The target is a DUF6262 family protein from Streptomyces, with the sequence: MNRKRARVLKTLNEMTVKGEKITFLRLARTARVSNWLVYAEGLREHIEEAIKKQSGAAQREAEAGSDVSTESLAADLELATAELRILRAERDQLKAAMSRLRETEAERDQLRELLKETEEKLKPTLKESRSPSSHRAGK

The starting design is a 65-residue helical minibinder, with the sequence: SEEEEAIVEDVAEALDNFPEDLEEAKEGGVSPEEVAVAIAMMAADIMSDLSNPRIMRMVVRKLAA

The predicted pose of the binder on its target:
């Protein structure tokens, strides 16, 4: 805990000196800490102050006089996150299915090429003149 | 824009890590009330960014890719 807090504050100072845009999420990513930690009491206030100095966002501090309950916002995000997790799982399943399909298409293409080569080796006369289209309805 | 792409990267990572971040916060030894406030503030920041339809679309596309 204390080592991570120190890393956050060190990173915050480095970003300030470099003139990099400071946001909570960017700071957590840069400091390699969990996102919730930069919102924790004690750190949150320092980070908000640094952001205000950098962006002049002081006029918005009073608007956060939050009519919306803390629990309601957390619940909304939890529901949205659950929906995105479901979509991510479906994406992973779709990617796996697409990979399987690409393998099957490659196998089909290899078989088609082999058939073409075999037909060329057997095409002395009659079978070549009968046309490949005689099998368009069959396999 | 580069700024929008940076926001999208940060938000997408935050949403991707949110379940683990929530569990870590619950085990972090702080009061449940402090965890709730920290998580609510994080949620508010993310929801604010997602209120921009372009950001929302880019985040959904990134997480779906």
């Amino acid at each position: 805990m204390n080592r991570k807090r120190a890393r956050v504050l060190k990173t915050l100072n480095e970003m300030t000196v470099k003139g990099e845009k400071i946001t909570f999420l960017r700071l957590a990513r840069t400091a390699r800490v969990s996102n919730w930690l930069v919102y924790a009491e004690g750190l949150r206030e320092h980070i908000e102050e640094a952001i205000k100095k950098q962006s002049g966002a002081a006029q918005r501090e009073a608007e956060a006089g939050s009519d919306v309950s803390t629990e309601s916002l957390a619940a909304d995000l939890e529901l949205a996150t659950a929906e995105l997790r479901i979509l991510r799982a479906e994406r992973d399943q779709l990617k796996a299915a697409m990979s399987r399909l690409r393998e099957t298409e490659a196998e089909r293409d290899q078989l088609r090429e082999l058939l073409k080569e075999t037909e060329e080796k057997l095409k002395p006369t009659l079978k070549e003149s009968r046309s490949p289209s005689s099998h368009r309805a069959g396999k | 824009s580069e700024e929008e792409e940076a926001i999208v990267e940060d938000v997408a990572e935050a949403l991707d890590n949110f379940p683990e971040d929530l569990e870590e916060a619950k085990e972090g030894g702080v009061s449940p009330e402090e965890v709730a406030v920290a998580i609510a503030m994080m949620a508010a920041d993310i929801m604010s960014d997602l209120s921009n339809p372009r950001i929302m679309r880019m985040v959904v596309r990134k997480l779906a890719a």

The site is mostly helical and has two chemically distinct parts. In one, target Leu25 lies beside the basic Arg26 and Arg29. Binder helix 1 sets Ala14 against the leucine and forms salt bridges to the arginines through Glu9, Asp10 and Glu13. In the other, target Trp36 and Tyr39 present aromatic surfaces. Binder Ala25 and Val30 rest against the tryptophan, while Ala38, Met41, Met42 and Asp45 of helix 2 gather around the tyrosine.

All structures and effects described here come from computation, not from experiment. Each candidate is compared with the template, the best design up to that point, which stays in place unless a candidate improves on it.

## Candidate 1

Asp16 to Leu and Ala25 to Ile, both in binder helix 1, are together predicted to impair binding. Position 16 has no lasting target contact before or after, and Ile25 meets target Trp36 as the alanine does. The binder shifts, however: its Glu24 trades a salt bridge with target Lys4 for contact with Trp36, and polar links to target Lys21 and Asn35 are lost. The bulkier isoleucine may displace the helix.

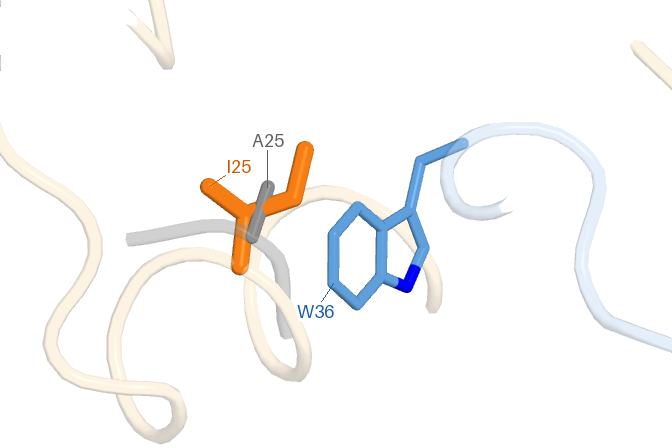
Ala25 to Ile beside target Trp36, with the old binder laid onto the new pose, the old side chain in gray, the new one in orange and the target in blue. Dashes in these pictures mark polar contacts in a single prediction; some don't hold up in repeat predictions, and the text doesn't count them.

## Candidate 2

With Ala14 to Tyr and Pro19 to Asp in helix 1, computed binding goes down sharply. In the template, Ala14 lies against target Leu25 and Pro19 has no stable contact. The candidate cannot be placed reliably on the target. A tyrosine ring may be too large for the alanine's space, although the two mutations are not separated.

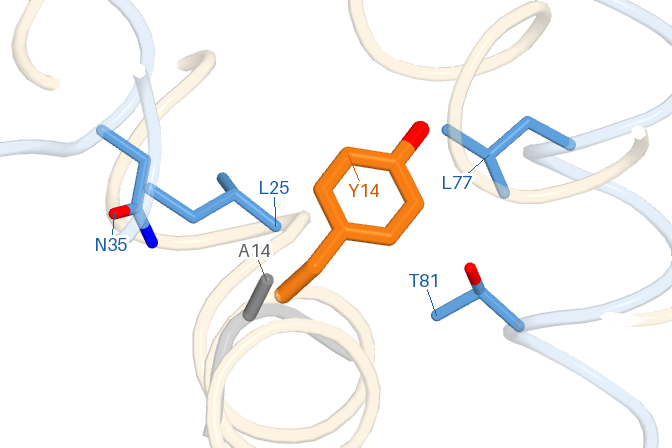
Ala14 to Tyr, laid onto the template's pose, with target Leu25, Asn35, Leu77 and Thr81.

## Candidate 3

Pro19 to Gln in helix 1 and Met42 to Phe in helix 2 give a large predicted loss. Of the original pair, only Met42 engages the target, at Asn35 and Tyr39. No dependable complex emerges, possibly because a rigid ring cannot follow the surface as a flexible methionine does. A contribution from position 19 cannot be excluded.

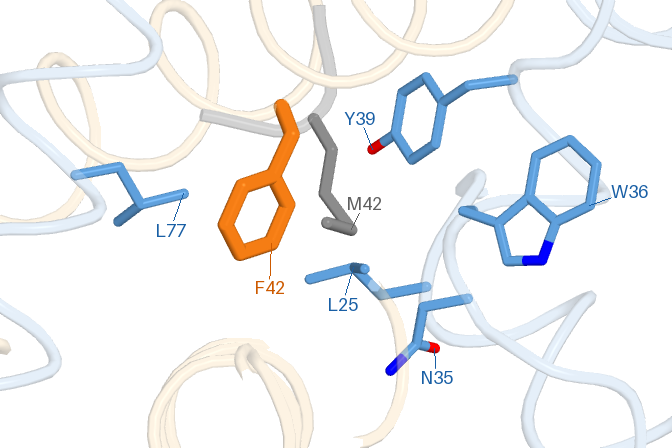
Met42 to Phe, overlaid on the template's pose, near target Asn35, Trp36 and Tyr39.

## Candidate 4

A binder carrying Glu24 to Asn in helix 1 and Ala38 to Asn in helix 2 is much less likely to bind, by the model. Its position on the target is uncertain. In the template, Glu24 forms a salt bridge with target Lys4 and a hydrogen bond with Ser34, while binder Ala38 rests on target Tyr39. Losing the charge, adding an amide at a packing surface, or asparagine's low helix propensity could each be responsible.

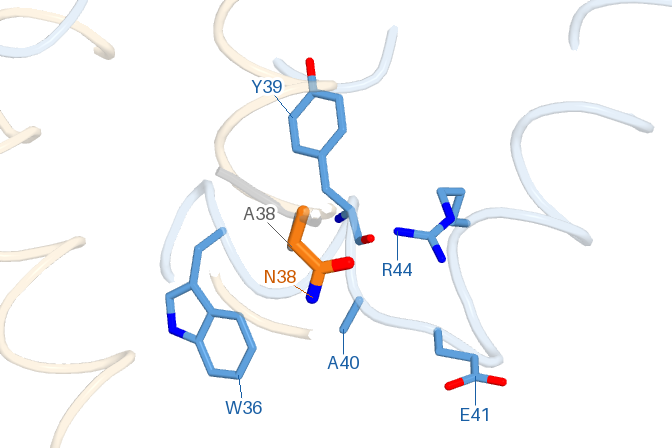
Ala38 to Asn, laid onto the template's pose, with target Trp36, Tyr39, Ala40, Glu41 and Arg44.

## Candidate 5

Ala25 to Gly in helix 1, combined with Leu63 to Arg in helix 3, is predicted to be deleterious. Ala25 contacts target Trp36 in the template and Leu63 grazes target Arg91, but the candidate has no well-defined placement. Glycine removes the methyl group facing the tryptophan and tends to loosen helices, while the new arginine might repel Arg91.

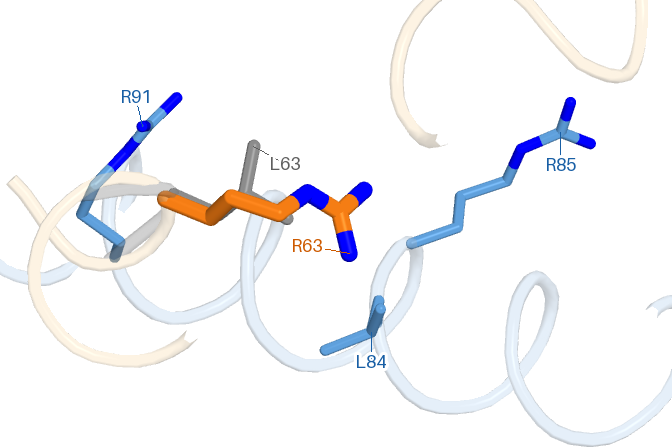
Leu63 to Arg, overlaid on the template's pose, with target Leu84, Arg85 and Arg91.

## Candidate 6

Ala14 to Arg, alone in helix 1, is predicted to impair binding severely. The small side chain against target Leu25 becomes a long, charged one, and the model finds no convincing complex. Together with the tyrosine variant, this suggests that the helix approaches the target too closely here to accommodate a large residue.

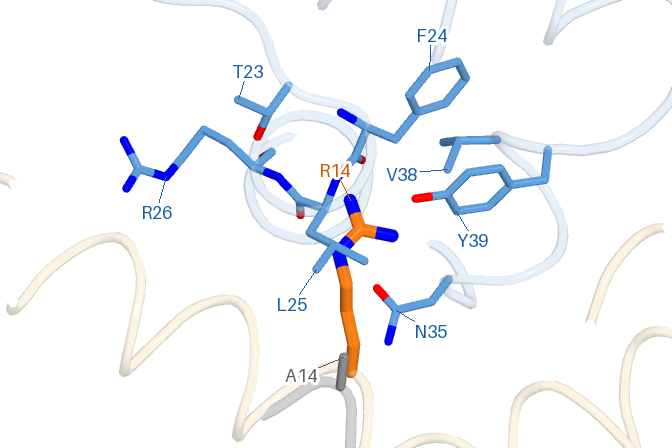
Ala14 to Arg, laid onto the template's pose, near target Phe24, Leu25, Arg26, Asn35 and Tyr39.

## Candidate 7

Computed binding falls steeply with Leu15 to Arg in helix 1. The leucine makes only light contact with target Leu84, and the candidate's contacts cannot be assigned with confidence. So marginal a contact does not explain the size of the loss. The leucine may support the binder's own fold, or the arginine may be poorly suited to this basic stretch of the target.

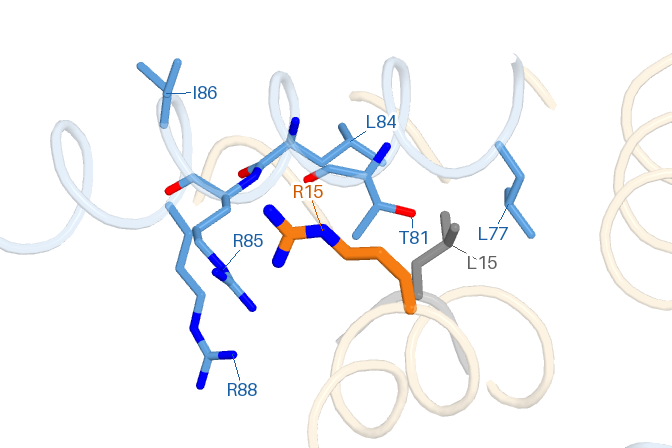
Leu15 to Arg, overlaid on the template's pose, near target Thr81, Leu84, Arg85 and Arg88.

## Candidate 8

Val11 to Arg in helix 1 gives a predicted loss. The valine only brushes target Leu25, whereas the arginine lies against it in a shifted pose. Closer contact therefore brings no net benefit, perhaps because a positive charge is unfavorable near target Arg26 and Arg29.

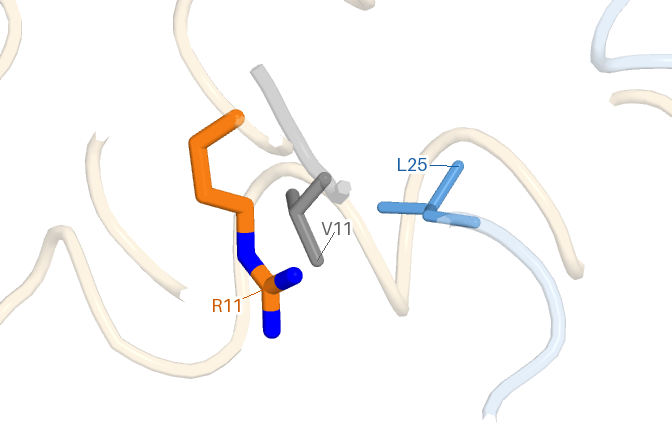
Val11 to Arg beside target Leu25.

## Candidate 9

Val11 to Thr in helix 1 and Ile39 to Arg in helix 2 are predicted to improve binding. Position 11 gives up its faint contact with target Leu25, and position 39 goes from grazing target Trp36 to resting against Thr81. As the binder moves, its Ala6 gains a backbone hydrogen bond with target Arg26 and its Asp16 a salt bridge with target Lys95. Binder Glu13 exchanges its salt bridge with target Arg29 for a hydrogen bond to Asn35. The gain may reflect this repositioning and cannot be assigned to either mutation. Both enter the template.

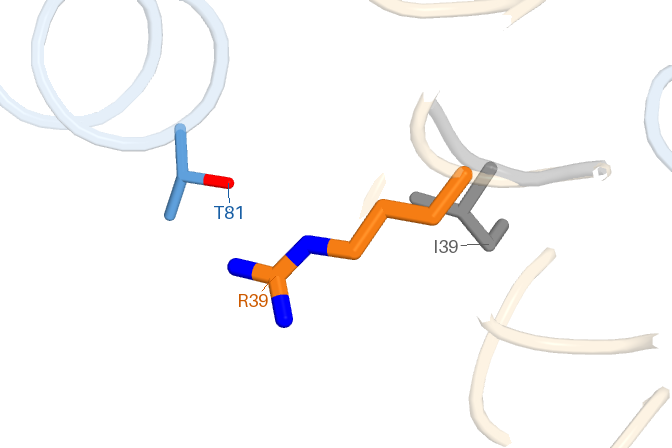
Ile39 to Arg beside target Thr81, with the old binder laid onto the new pose.

## Candidate 10

Val37 to Arg in helix 2 makes the design less likely to bind, by the model. The valine sits at the fringe of target Arg44, so the mutation brings like charges together. Repulsion plausibly drives the accompanying shift, in which binder Ala6 loses its hydrogen bond with target Arg26 and binder Asp16 its salt bridges with target Arg91 and Lys95.

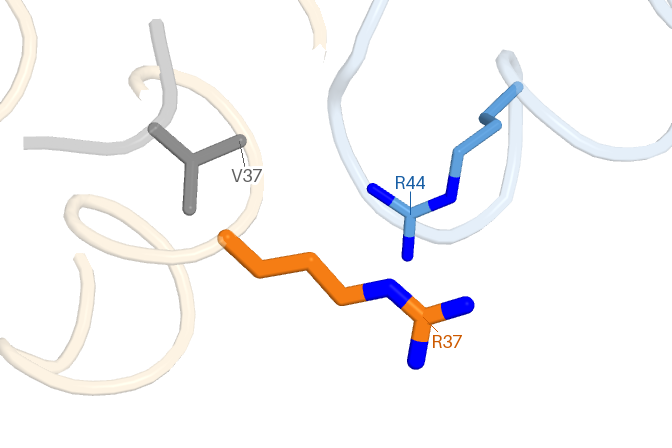
Val37 to Arg beside target Arg44.

## Candidate 11

Glu9 to Asp and Ala14 to Glu in helix 1 are predicted to be strongly deleterious. The original residues pair with target Arg29 and lie against target Leu25, respectively, and the candidate has no reliable bound arrangement. The shorter aspartate may reach the arginine less easily. Crowding at position 14 would also fit, since aromatic, basic and acidic replacements all accompany large losses.

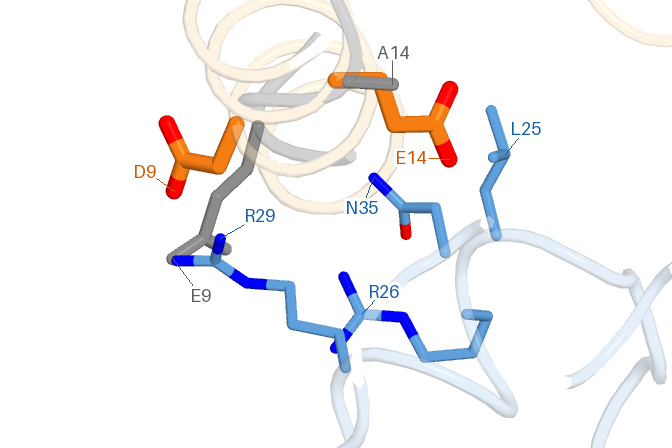
Ala14 to Glu and Glu9 to Asp, laid onto the template's pose, with target Leu25, Arg26, Arg29 and Asn35.

## Candidate 12

Val37 to Asp and Met42 to Val in helix 2 send computed binding far down. In the template, Val37 skims target Arg44 and Met42 spans target Asn35, Trp36 and Tyr39. Although an aspartate could in principle pair with Arg44, no trustworthy complex results. A short, branched valine probably cannot fill the methionine's space, but position 37 may also disfavor charge of either sign.

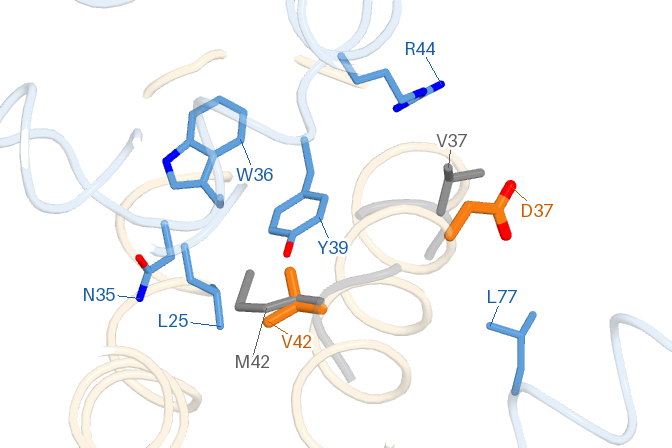
Met42 to Val and Val37 to Asp, overlaid on the template's pose, near target Asn35, Trp36, Tyr39 and Arg44.

## Candidate 13

Gly28 to Ala in helix 1 produces a large predicted gain. The glycine has no persistent target contact, whereas the added methyl group sits against target Trp36. In the adjusted pose, binder Asp21 also meets this ring, binder Ala43 reaches target Leu77, and binder Asp16 switches from target Lys95 to Arg88. Binder Phe18 and Glu34 lose contacts with target Leu84 and Glu41, respectively. Alanine probably helps by covering more of the tryptophan and stabilizing the helix. The mutation is carried forward.

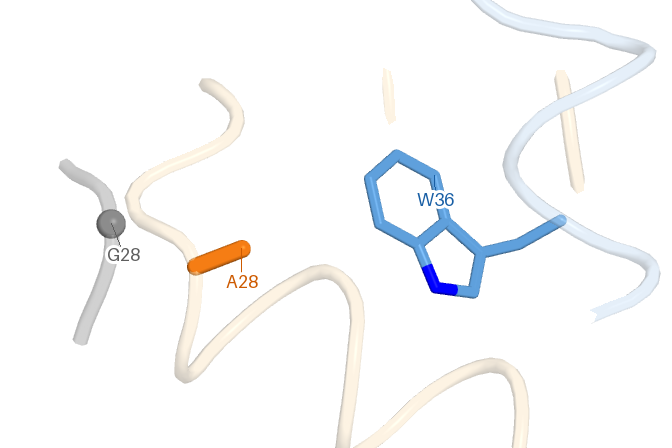
Gly28 to Ala beside target Trp36.

## Candidate 14

With Asp16 to Glu in helix 1 and Ala38 to Ile in helix 2, computed binding goes up. Position 16 loses its salt bridge and backbone hydrogen bond with target Arg88, keeping only a glancing contact. Where Ala38 just reaches target Trp36 and Tyr39, the isoleucine fits against both and against Ala40. The pose changes, restoring the links from binder Glu13 to target Arg29, Glu34 to the target Glu41 backbone and Met42 to target Trp36, at the cost of hydrogen bonds to target Asn35. Fuller hydrophobic packing is a plausible cause, though neither mutation is tested alone. Both join the template.

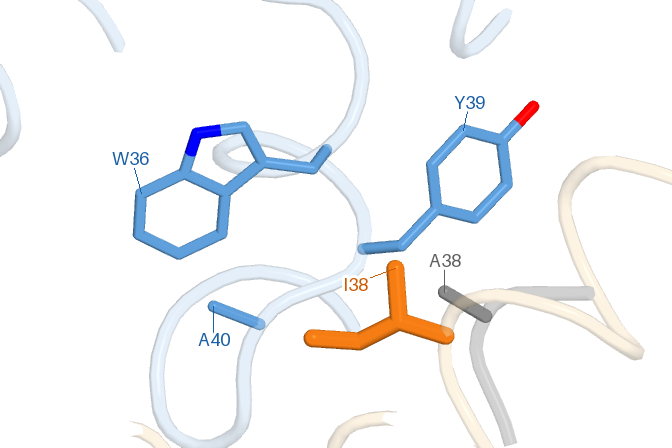
Ala38 to Ile with target Trp36, Tyr39 and Ala40.

## Candidate 15

Ala6 to Arg and Asp21 to Tyr in helix 1 are predicted to impair binding. Arg6 keeps the backbone hydrogen bond with target Arg26 and adds packing against it. Tyr21 lies against target Ser34 and Asn35 instead of Trp36, and in the shifted pose binder Glu24 also loses its hold on Trp36. Uncovering the tryptophan may outweigh the new contacts.

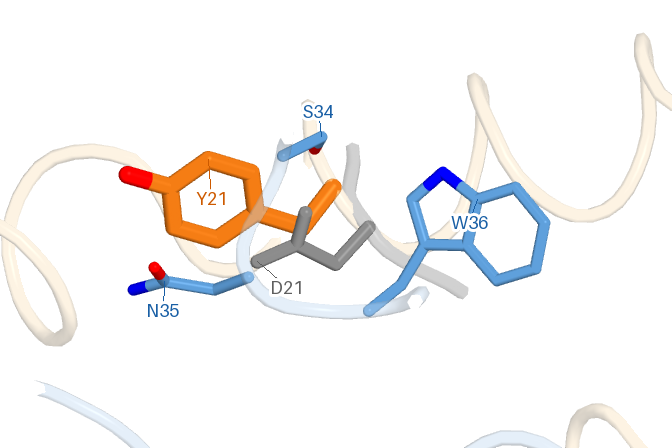
Asp21 to Tyr with target Ser34, Asn35 and Trp36.

## Candidate 16

Met47 to Glu in helix 2 and Leu63 to His in helix 3 lead to a predicted loss. Position 47 has no consistent target contact in either form, and position 63 loses only a slight touch with target Arg91. The binder shifts, but these contacts do not explain the result.

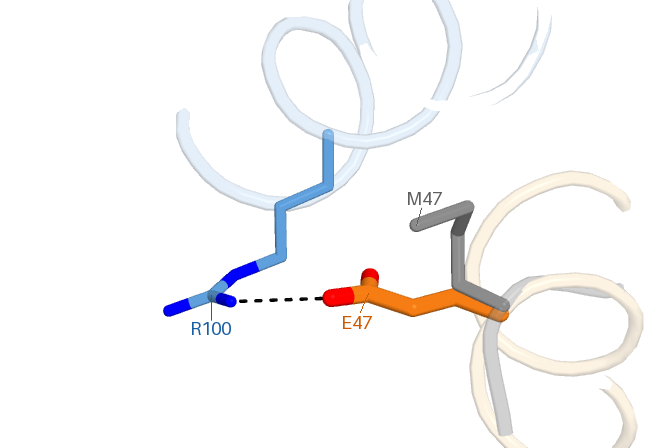
Met47 to Glu and target Arg100, with the old binder laid onto the new pose.

## Candidate 17

Met42 to Pro in helix 2 leaves the design far less likely to bind, by the model. The side chain covering target Asn35, Trp36 and Tyr39 is removed, and the binder finds no clear position. Lost fit would agree with the phenylalanine and valine variants. Proline also lacks the backbone amide hydrogen that a helix needs, so it may distort the binding surface itself.

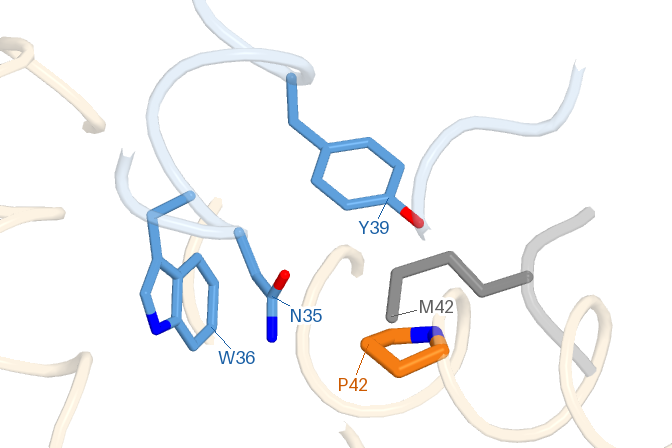
Met42 to Pro with target Asn35, Trp36 and Tyr39.

## Candidate 18

Glu16 to Asp in helix 1 and Arg39 to Ile in helix 2, both returns to the starting residues, are predicted to be deleterious. In a shifted pose, Asp16 replaces a marginal contact at target Arg88 with salt bridges to Arg91 and Lys95 and a backbone hydrogen bond with Arg91. Binder Ile39 meets target Leu77, whereas Arg39 has no stable contact in the template. These added contacts leave the loss unexplained.

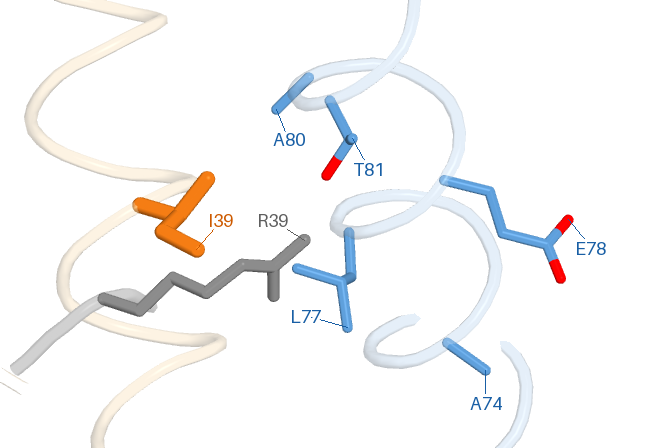
Arg39 to Ile with target Ala74, Leu77, Glu78, Ala80 and Thr81.

## Final design and target preferences

Candidate 14 is the best design overall, with a confidently modelled interface and a large predicted gain over the start. It carries Val11 to Thr, Asp16 to Glu, Gly28 to Ala, Ala38 to Ile and Ile39 to Arg.

Its sequence is: SEEEEAIVEDTAEALENFPEDLEEAKEAGVSPEEVAVIRAMMAADIMSDLSNPRIMRMVVRKLAA

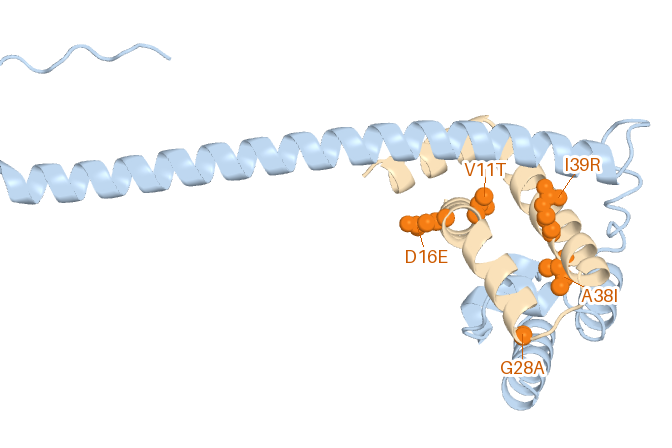
The final complex, with the target in pale blue, the binder in pale orange and the side chains that differ from the start as orange spheres.

The predictions favor a binder that closely encloses target Trp36 and Tyr39. Around the tryptophan, they favor small nonpolar side chains at binder Ala25, Ala28 and Val30, supported by Asp21 and a hydrogen bond from Glu24. Alanine at position 28 is the only gain traced to a single mutation. On helix 2, the larger hydrophobic Ile38 and Met42 bridge both target rings, while Met41 and the hydrogen-bonding Asp45 complete the surface against the tyrosine.

At the target's basic patch, the favored design places acidic binder residues Glu3, Glu9, Asp10 and Glu13 opposite target Lys21, Arg26 and Arg29. It keeps a small alanine at position 14 against target Leu25 and a leucine at position 15 against target Leu84. Binder Thr11, Glu16 and Arg39 make no firm target contact in the final model, and their individual value is unresolved.

The predictions argue against bulk at binder position 14, arginine at positions 11, 15 or 37, and replacement of Met42. On the weaker evidence of paired mutations, they also disfavor changing Ala25 or drawing Asp21 and Glu24 away from target Trp36. Overall, they favor close fit around the target's aromatic side chains over the mere addition of contacts.